The target is a KfrA N-terminal DNA-binding domain-containing protein from Gammaproteobacteria. Its site runs along the helices toward the C-terminal end of this sequence: MALKSLETEQQISIQALIRSWEGKLTWNLLVTKIESSLGIATTRQTLDKYANIKHEYKQRKQILRGKPVSSDNEELISYLQKDVELAEKVIQLEAQLAVASSEIGKLHAFIKKLSSIGKTNPSVMDVFQKTLREIK

The binder is a 68-residue minibinder with two helices joined by a loop, and it starts as: SDDELKEEIKMAAKKLEALLKRFEKMLEEAEEEDDEKLDGVKKKIKKIIKELKEVKKEFYEHSEAGAA

Here is the predicted structure of the unmutated complex.
Amino acid sequence: MALKSLETEQQISIQALIRSWEGKLTWNLLVTKIESSLGIATTRQTLDKYANIKHEYKQRKQILRGKPVSSDNEELISYLQKDVELAEKVIQLEAQLAVASSEIGKLHAFIKKLSSIGKTNPSVMDVFQKTLREIK
Amino acid sequence: SDDELKEEIKMAAKKLEALLKRFEKMLEEAEEEDDEKLDGVKKKIKKIIKELKEVKKEFYEHSEAGAA
């Protein structure tokens, strides 16, 4: 069946339920409590679509454990994921730089060609100058 | 023809401005990230911006030549 979206007021109620949660917090317990307390039939997959709900869950779960999400393995995994994201960003940016270098070369060659032709062709230089004044 | 040349000049100017704006935004975003892994890329972005500004200056110098 199609997943039912959550209205803004429903999301706020769910966030408040999470924020005030006591005891063991899991996604399964949360889904059950949302239905029993708020009358909202939902699923983990639906809740997972909402960044605000995911953030609230993570924060409350940390508070309830008495430890942050700072186990050595979780910190290491988070650090490695950030490194991968930055490396991918560098690769993407370097690809854009290479394309730009090629485009700059083409623009420069065009300007030089136009300038050279214009030295011996007043009509070309006139169009060049007038067009630049129009777009400036 | 004159009309074709005019359009080529306009397209070159548009591309120049678009590239400059894009790379100035990329530099700003890279500086907000503030990570040493981006230092090499930031240097390359700054070089591209400098080159684009030099090409822009050379391009628009021709608009002044007829005024003298």

All structures and binding outcomes here come from computation, not from experiment.

Problem: How would I48W change the binder's engagement with the target?

Solution: It leaves predicted engagement about the same and is not kept. In the binder's second helix, Ile48 rests against the target's Leu97, Ser101 and Ile104. Tryptophan retains the last two, so its larger ring seems to fit without adding anything useful.

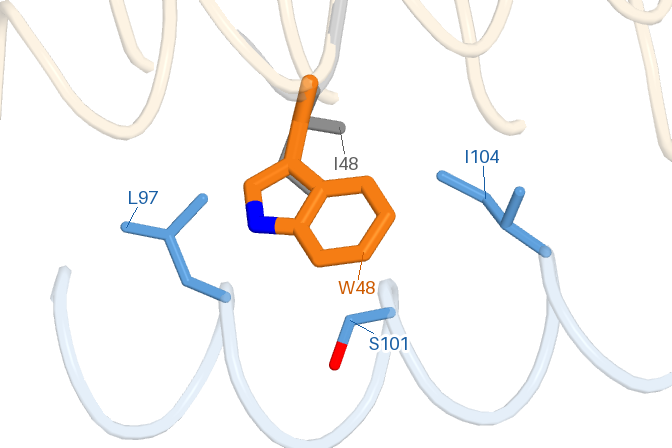
I48W, with the old side chain in gray, the new one in orange, and target residues Leu97, Ser101 and Ile104 in blue. Only one of the repeated predictions is pictured each time, with dashes for its possible hydrogen bonds; the text goes by what most predictions agree on, which may be fewer bonds.

Problem: Is L5V with K44W a neutral change as far as binding goes?

Solution: No, it is predicted to be detrimental and is dropped. In the first helix, Leu5 touches the target's Leu114, Val124 and Val127, whereas the shorter valine reaches only Val127. In the second, Trp44 meets target Ala98 but gives up lysine's salt bridge to Glu94. Either loss could be responsible.

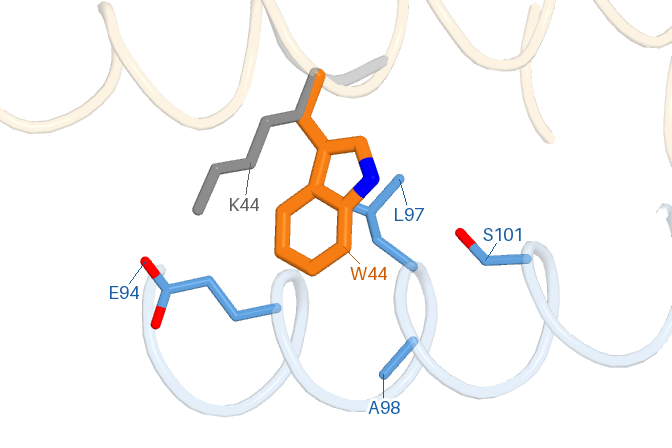
K44W beside target residues Glu94, Leu97, Ala98 and Ser101.

Problem: Can A30L with Y60W be regarded as beneficial for engagement of the target?

Solution: Yes, a benefit is predicted, and both mutations are carried forward in the best design so far. Late in the first helix, Ala30 has no steady partner, while leucine reaches the target's Leu93. Late in the second, Trp60 keeps tyrosine's contacts with target Leu132 and Ile135 and adds Lys136. Both plausibly bury more nonpolar surface, though this trial cannot separate their shares.

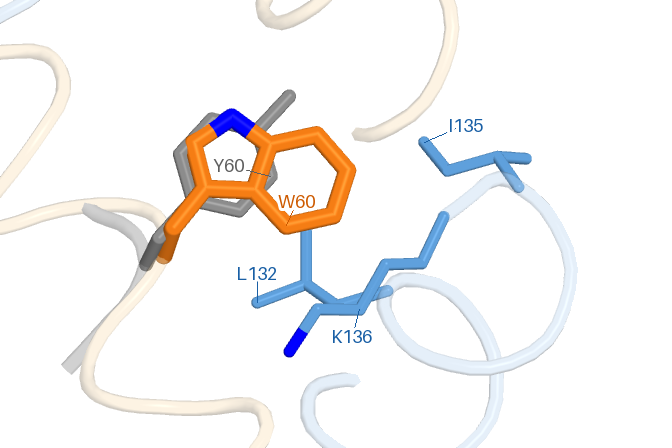
Y60W beside target residues Leu132, Ile135 and Lys136.

Problem: Is K37E expected to increase the affinity of the binder for the target?

Solution: No; little change is expected, and Lys37 stays. This residue, early in the second helix, pairs with the target's Asp83 and touches Leu86. Glutamate pairs with target Arg65 instead, so one salt bridge may make up for the other.

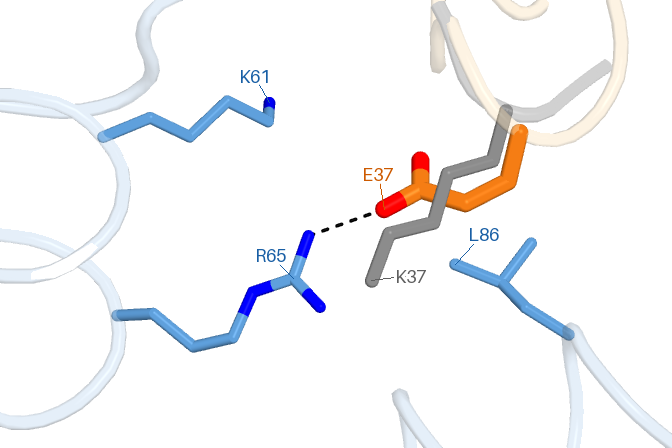
K37E with target residues Lys61, Arg65 and Leu86.

Problem: How would L5E with A65E change the binder's engagement with the target?

Solution: The pair greatly weakens predicted engagement and is discarded. Binder residue 5 shifts from the target's Leu114 and Val127 to Ile117 and Val124, and neighboring Lys6 loses its salt bridge to target Glu134. Residue 65, in the binder's tail, only grazes the target in either form. A charge placed among nonpolar side chains at position 5 is therefore the likelier cause.

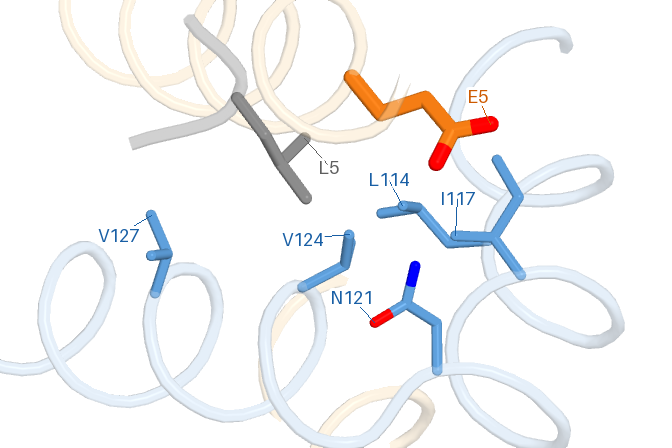
L5E among target residues Leu114, Ile117, Val124 and Val127.

Problem: Is K15G with L16P neutral for binding?

Solution: No, it is modelled as detrimental, and neither mutation stays. Glycine loses Lys15's salt bridge to the target's Glu103 and its contact with Leu107, while Pro16 still touches Leu107. Glycine and proline both tend to destabilize helices, so the binder's first helix may suffer as well.

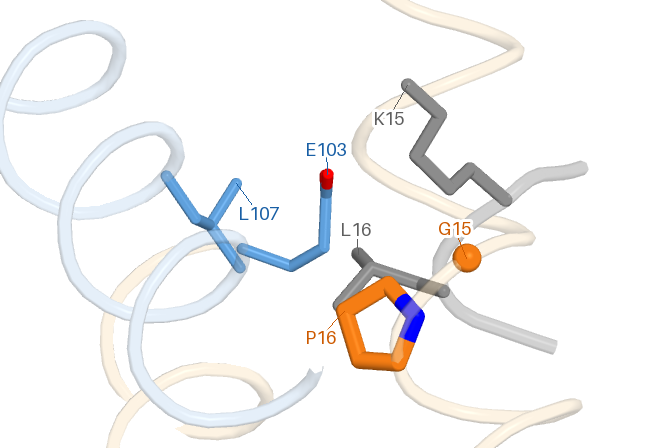
K15G and L16P opposite target residues Glu103 and Leu107.

Problem: Can L30Q with L38E be regarded as beneficial for engagement?

Solution: No, the pair is predicted to be strongly detrimental, so both leucines remain. On either side of the binder's loop, Leu30 lies against the target's Leu93, and Leu38 against its Leu86. Glutamine and glutamate merely brush those residues and target Lys89. This suggests that the patch favors nonpolar partners, although neither mutation is tested alone.

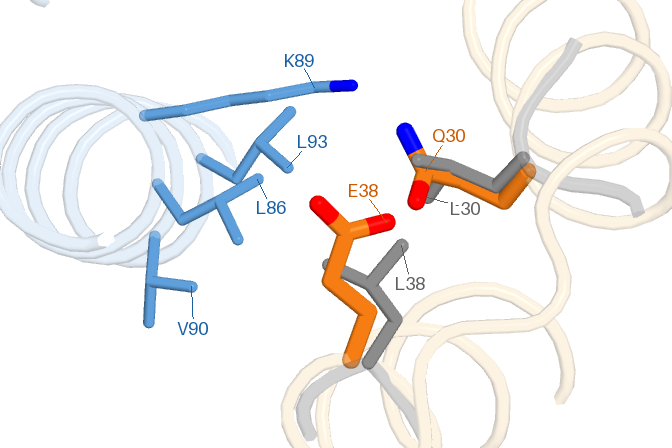
L30Q and L38E near target residues Leu86, Lys89, Val90 and Leu93.

Problem: Is R22M expected to increase affinity for the target?

Solution: No; essentially no change is expected, and Arg22 is retained. From the first helix, it forms a hydrogen bond with the target's Gln96, whereas methionine finds no lasting contact. The bond apparently contributes little, perhaps because water can take its place.

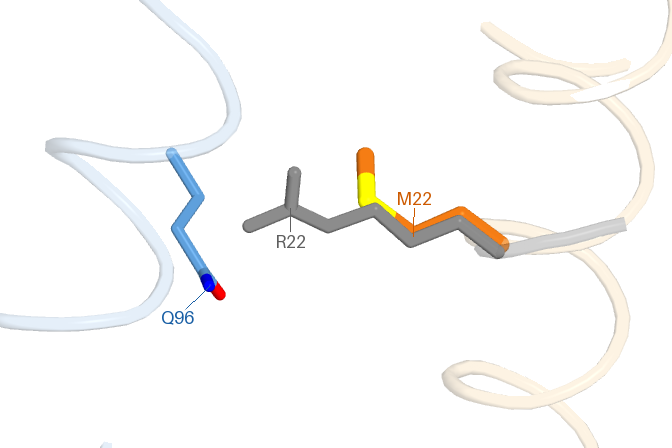
R22M near target residue Gln96.

Problem: How would V55L with A65Y change engagement with the target?

Solution: Predicted engagement is about unchanged, and the pair is set aside. In the second helix, Leu55 adds the target's Leu107 and Ile111 to valine's contact with His108, and in the tail Tyr65 meets target Met125. The binder's Glu58, however, loses its hydrogen bond to His108, which may offset the added contact.

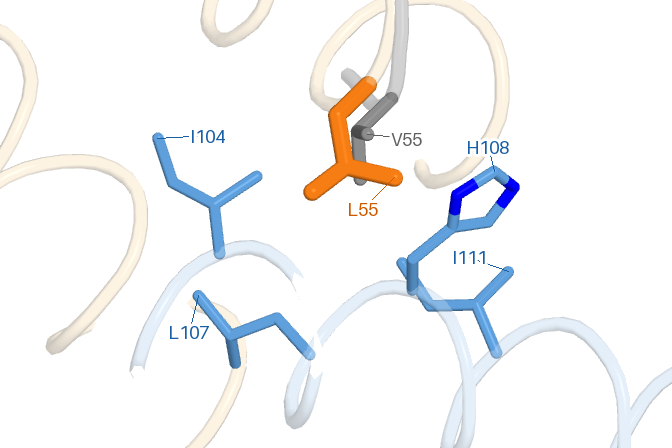
V55L among target residues Ile104, Leu107, His108 and Ile111.

Problem: Is A65Y alone a neutral change as far as binding goes?

Solution: Yes, it is computed to be neutral and is not adopted. Ala65 grazes the target's Arg133, while Tyr65 makes a backbone hydrogen bond with target Gln129. The Met125 contact of the previous trial does not recur, suggesting that the ring has no settled place.

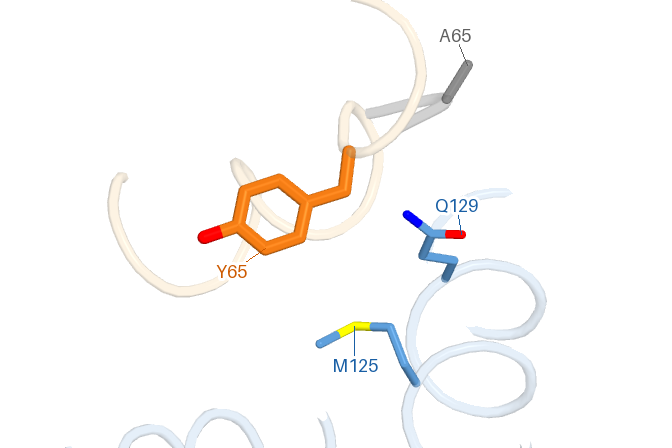
A65Y with target residues Met125 and Gln129.

Problem: Can E64N be regarded as beneficial for engagement of the target?

Solution: No, it is predicted to be inconsequential, and Glu64 stays. At the end of the second helix, this residue has a backbone hydrogen bond with the target's Gln129, whereas asparagine only skims Lys136. That bond seems dispensable at the edge of the interface.

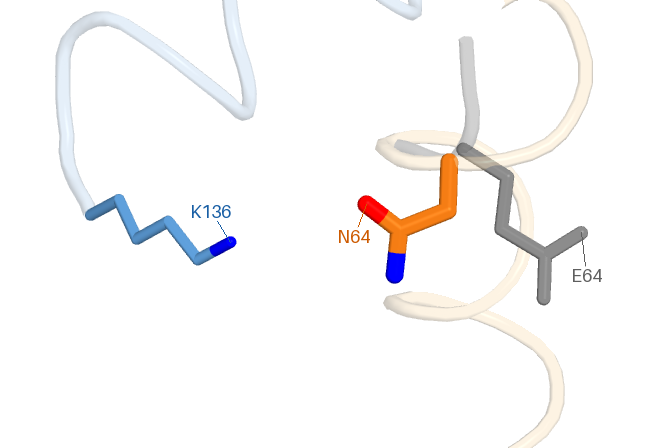
E64N near target residue Lys136.

Problem: Is L5Y with I9A expected to increase the binder's affinity?

Solution: No; a large decrease is expected, and both mutations are dropped. In the first helix, Ile9 nestles among the target's Phe110, Leu114, Phe128, Thr131 and Leu132, a cluster that alanine hardly reaches. Tyr5 trades leucine's contacts with target Leu114 and Val127 for Ile117 and Val124. A hydrophobic gap at position 9 is a plausible cause, but the bulkier tyrosine may contribute.

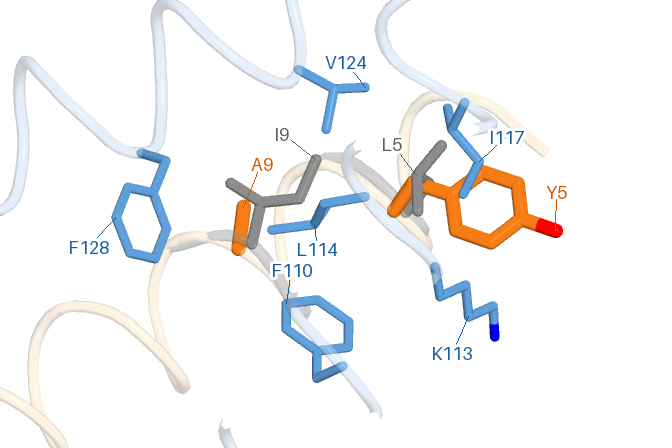
L5Y and I9A among target residues Phe110, Leu114, Ile117, Val124 and Phe128.

Problem: How would H62Y change the binder's engagement with the target?

Solution: It leaves modelled engagement much as it was, so His62 remains. Late in the second helix, both side chains form a hydrogen bond with the target's Ser115 and lie against Met125 and Phe128. Either polar ring appears able to do this job.

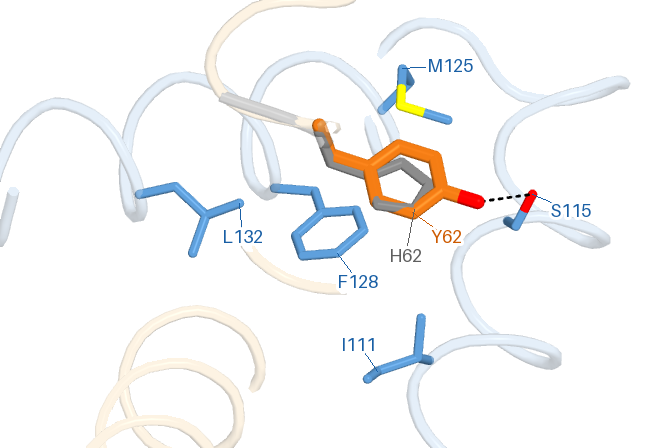
H62Y beside target residues Ser115, Met125 and Phe128.

Problem: Is E8A with K37E a neutral change for binding?

Solution: Yes, the prediction is neutral, and neither mutation is kept. In the first helix, Ala8 touches the target's Phe110 as glutamate does. Glu37 still contacts target Leu86 but loses the salt bridge to Asp83, this time with no replacement. Both trials of K37E thus suggest that this bridge is not essential.

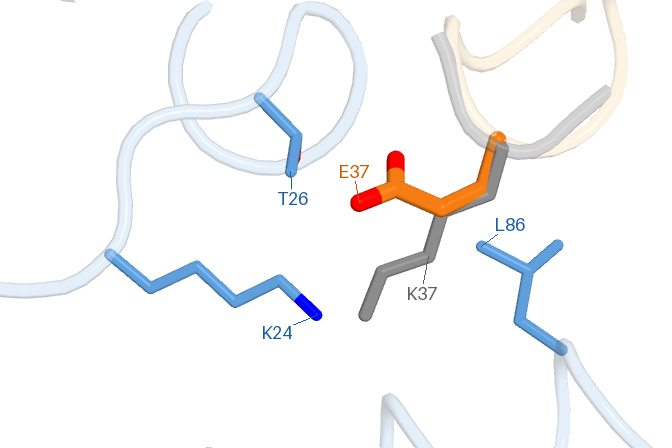
K37E with target residues Lys24, Thr26 and Leu86.

Problem: Can V55L alone be regarded as beneficial for engagement?

Solution: No, its computed effect is inconsequential, and Val55 stays. Leucine again reaches the target's Leu107 and Ile111 as well as His108, and binder Glu58 again loses its hydrogen bond to His108. The repetition supports a roughly even trade.

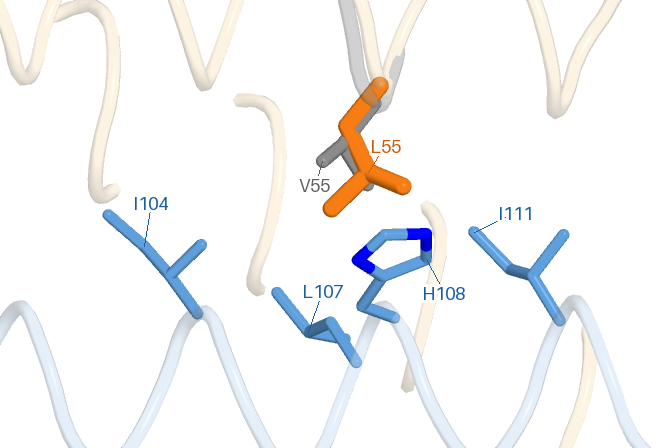
V55L facing target residues Leu107, His108 and Ile111.

Problem: Is F23L expected to increase the affinity of the binder for the target?

Solution: Yes, an increase is expected, and F23L joins the best design so far. In the first helix, Phe23 presses on the target's Leu97 and Ala100, which leucine touches only lightly. Binder Leu19 now reaches target Ala100 and Glu103, and binder Met26 shifts from Leu93 to Leu97. The smaller side chain may let its neighbors settle, but binder Lys15 loses its salt bridge, so the contacts do not fully explain the gain.

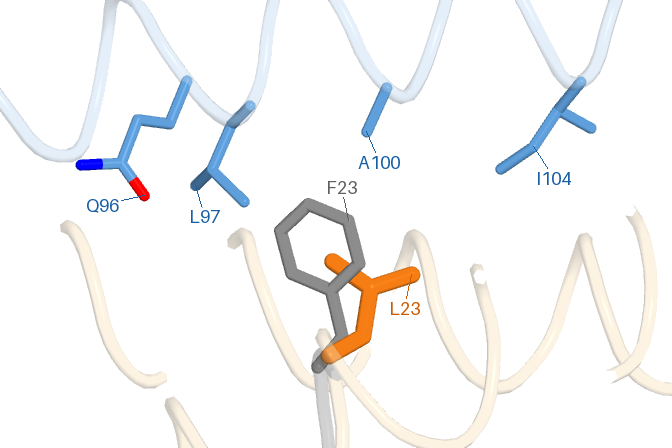
F23L beside target residues Gln96, Leu97, Ala100 and Ile104.

Problem: How would A13L with E33N change engagement with the target?

Solution: The pair sharply weakens predicted engagement and is rejected. In the first helix, Ala13 grazes the target's Ile135. Leucine reaches target Leu132, while binder Ile9 loses its contacts with Leu132 and Val127. In the loop, Asn33 forfeits glutamate's salt bridge to target Lys89. Crowding near Ile9, the lost charge pair or both could be to blame.

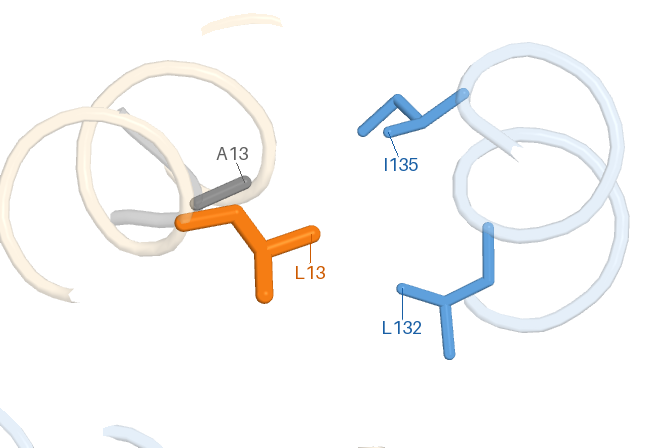
A13L beside target residues Leu132 and Ile135.

The best design overall carries F23L, A30L and Y60W and is predicted to bind far better than the start: SDDELKEEIKMAAKKLEALLKRLEKMLEELEEEDDEKLDGVKKKIKKIIKELKEVKKEFWEHSEAGAA

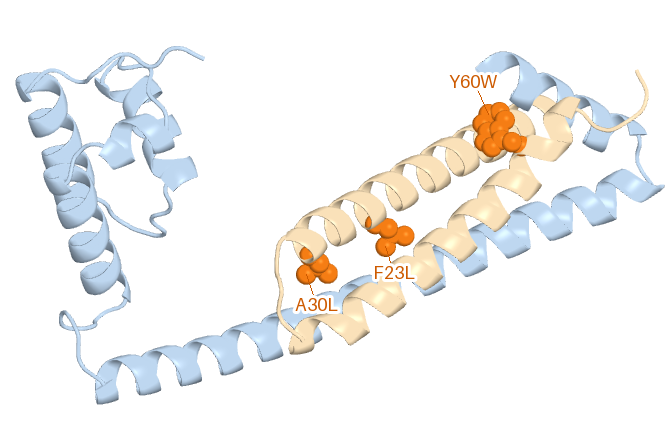
The final complex, with the target in pale blue, the binder in pale orange, and the side chains from F23L, A30L and Y60W as orange spheres.

The predictions favor a binder that lays nonpolar side chains along the target's long hydrophobic stripe. At one end, binder Leu5 and Ile9 cover the patch around target Leu114, Val127 and Phe128, and a large aromatic at position 60 covers target Leu132 and Ile135. At the other, binder Leu30 and Leu38 meet target Leu93 and Leu86. These preferences are inferred from paired mutations. In the middle, a single mutation shows that leucine is favored over phenylalanine at position 23.

The predictions disfavor variants that put polar or shortened side chains at those leucines and Ile9, glycine and proline in the first helix, or a larger residue 13 together with an uncharged residue 33. Added bulk at binder positions 48, 55, 62 and 65 brings no predicted gain, and the polar contacts at positions 22, 37 and 64 appear optional.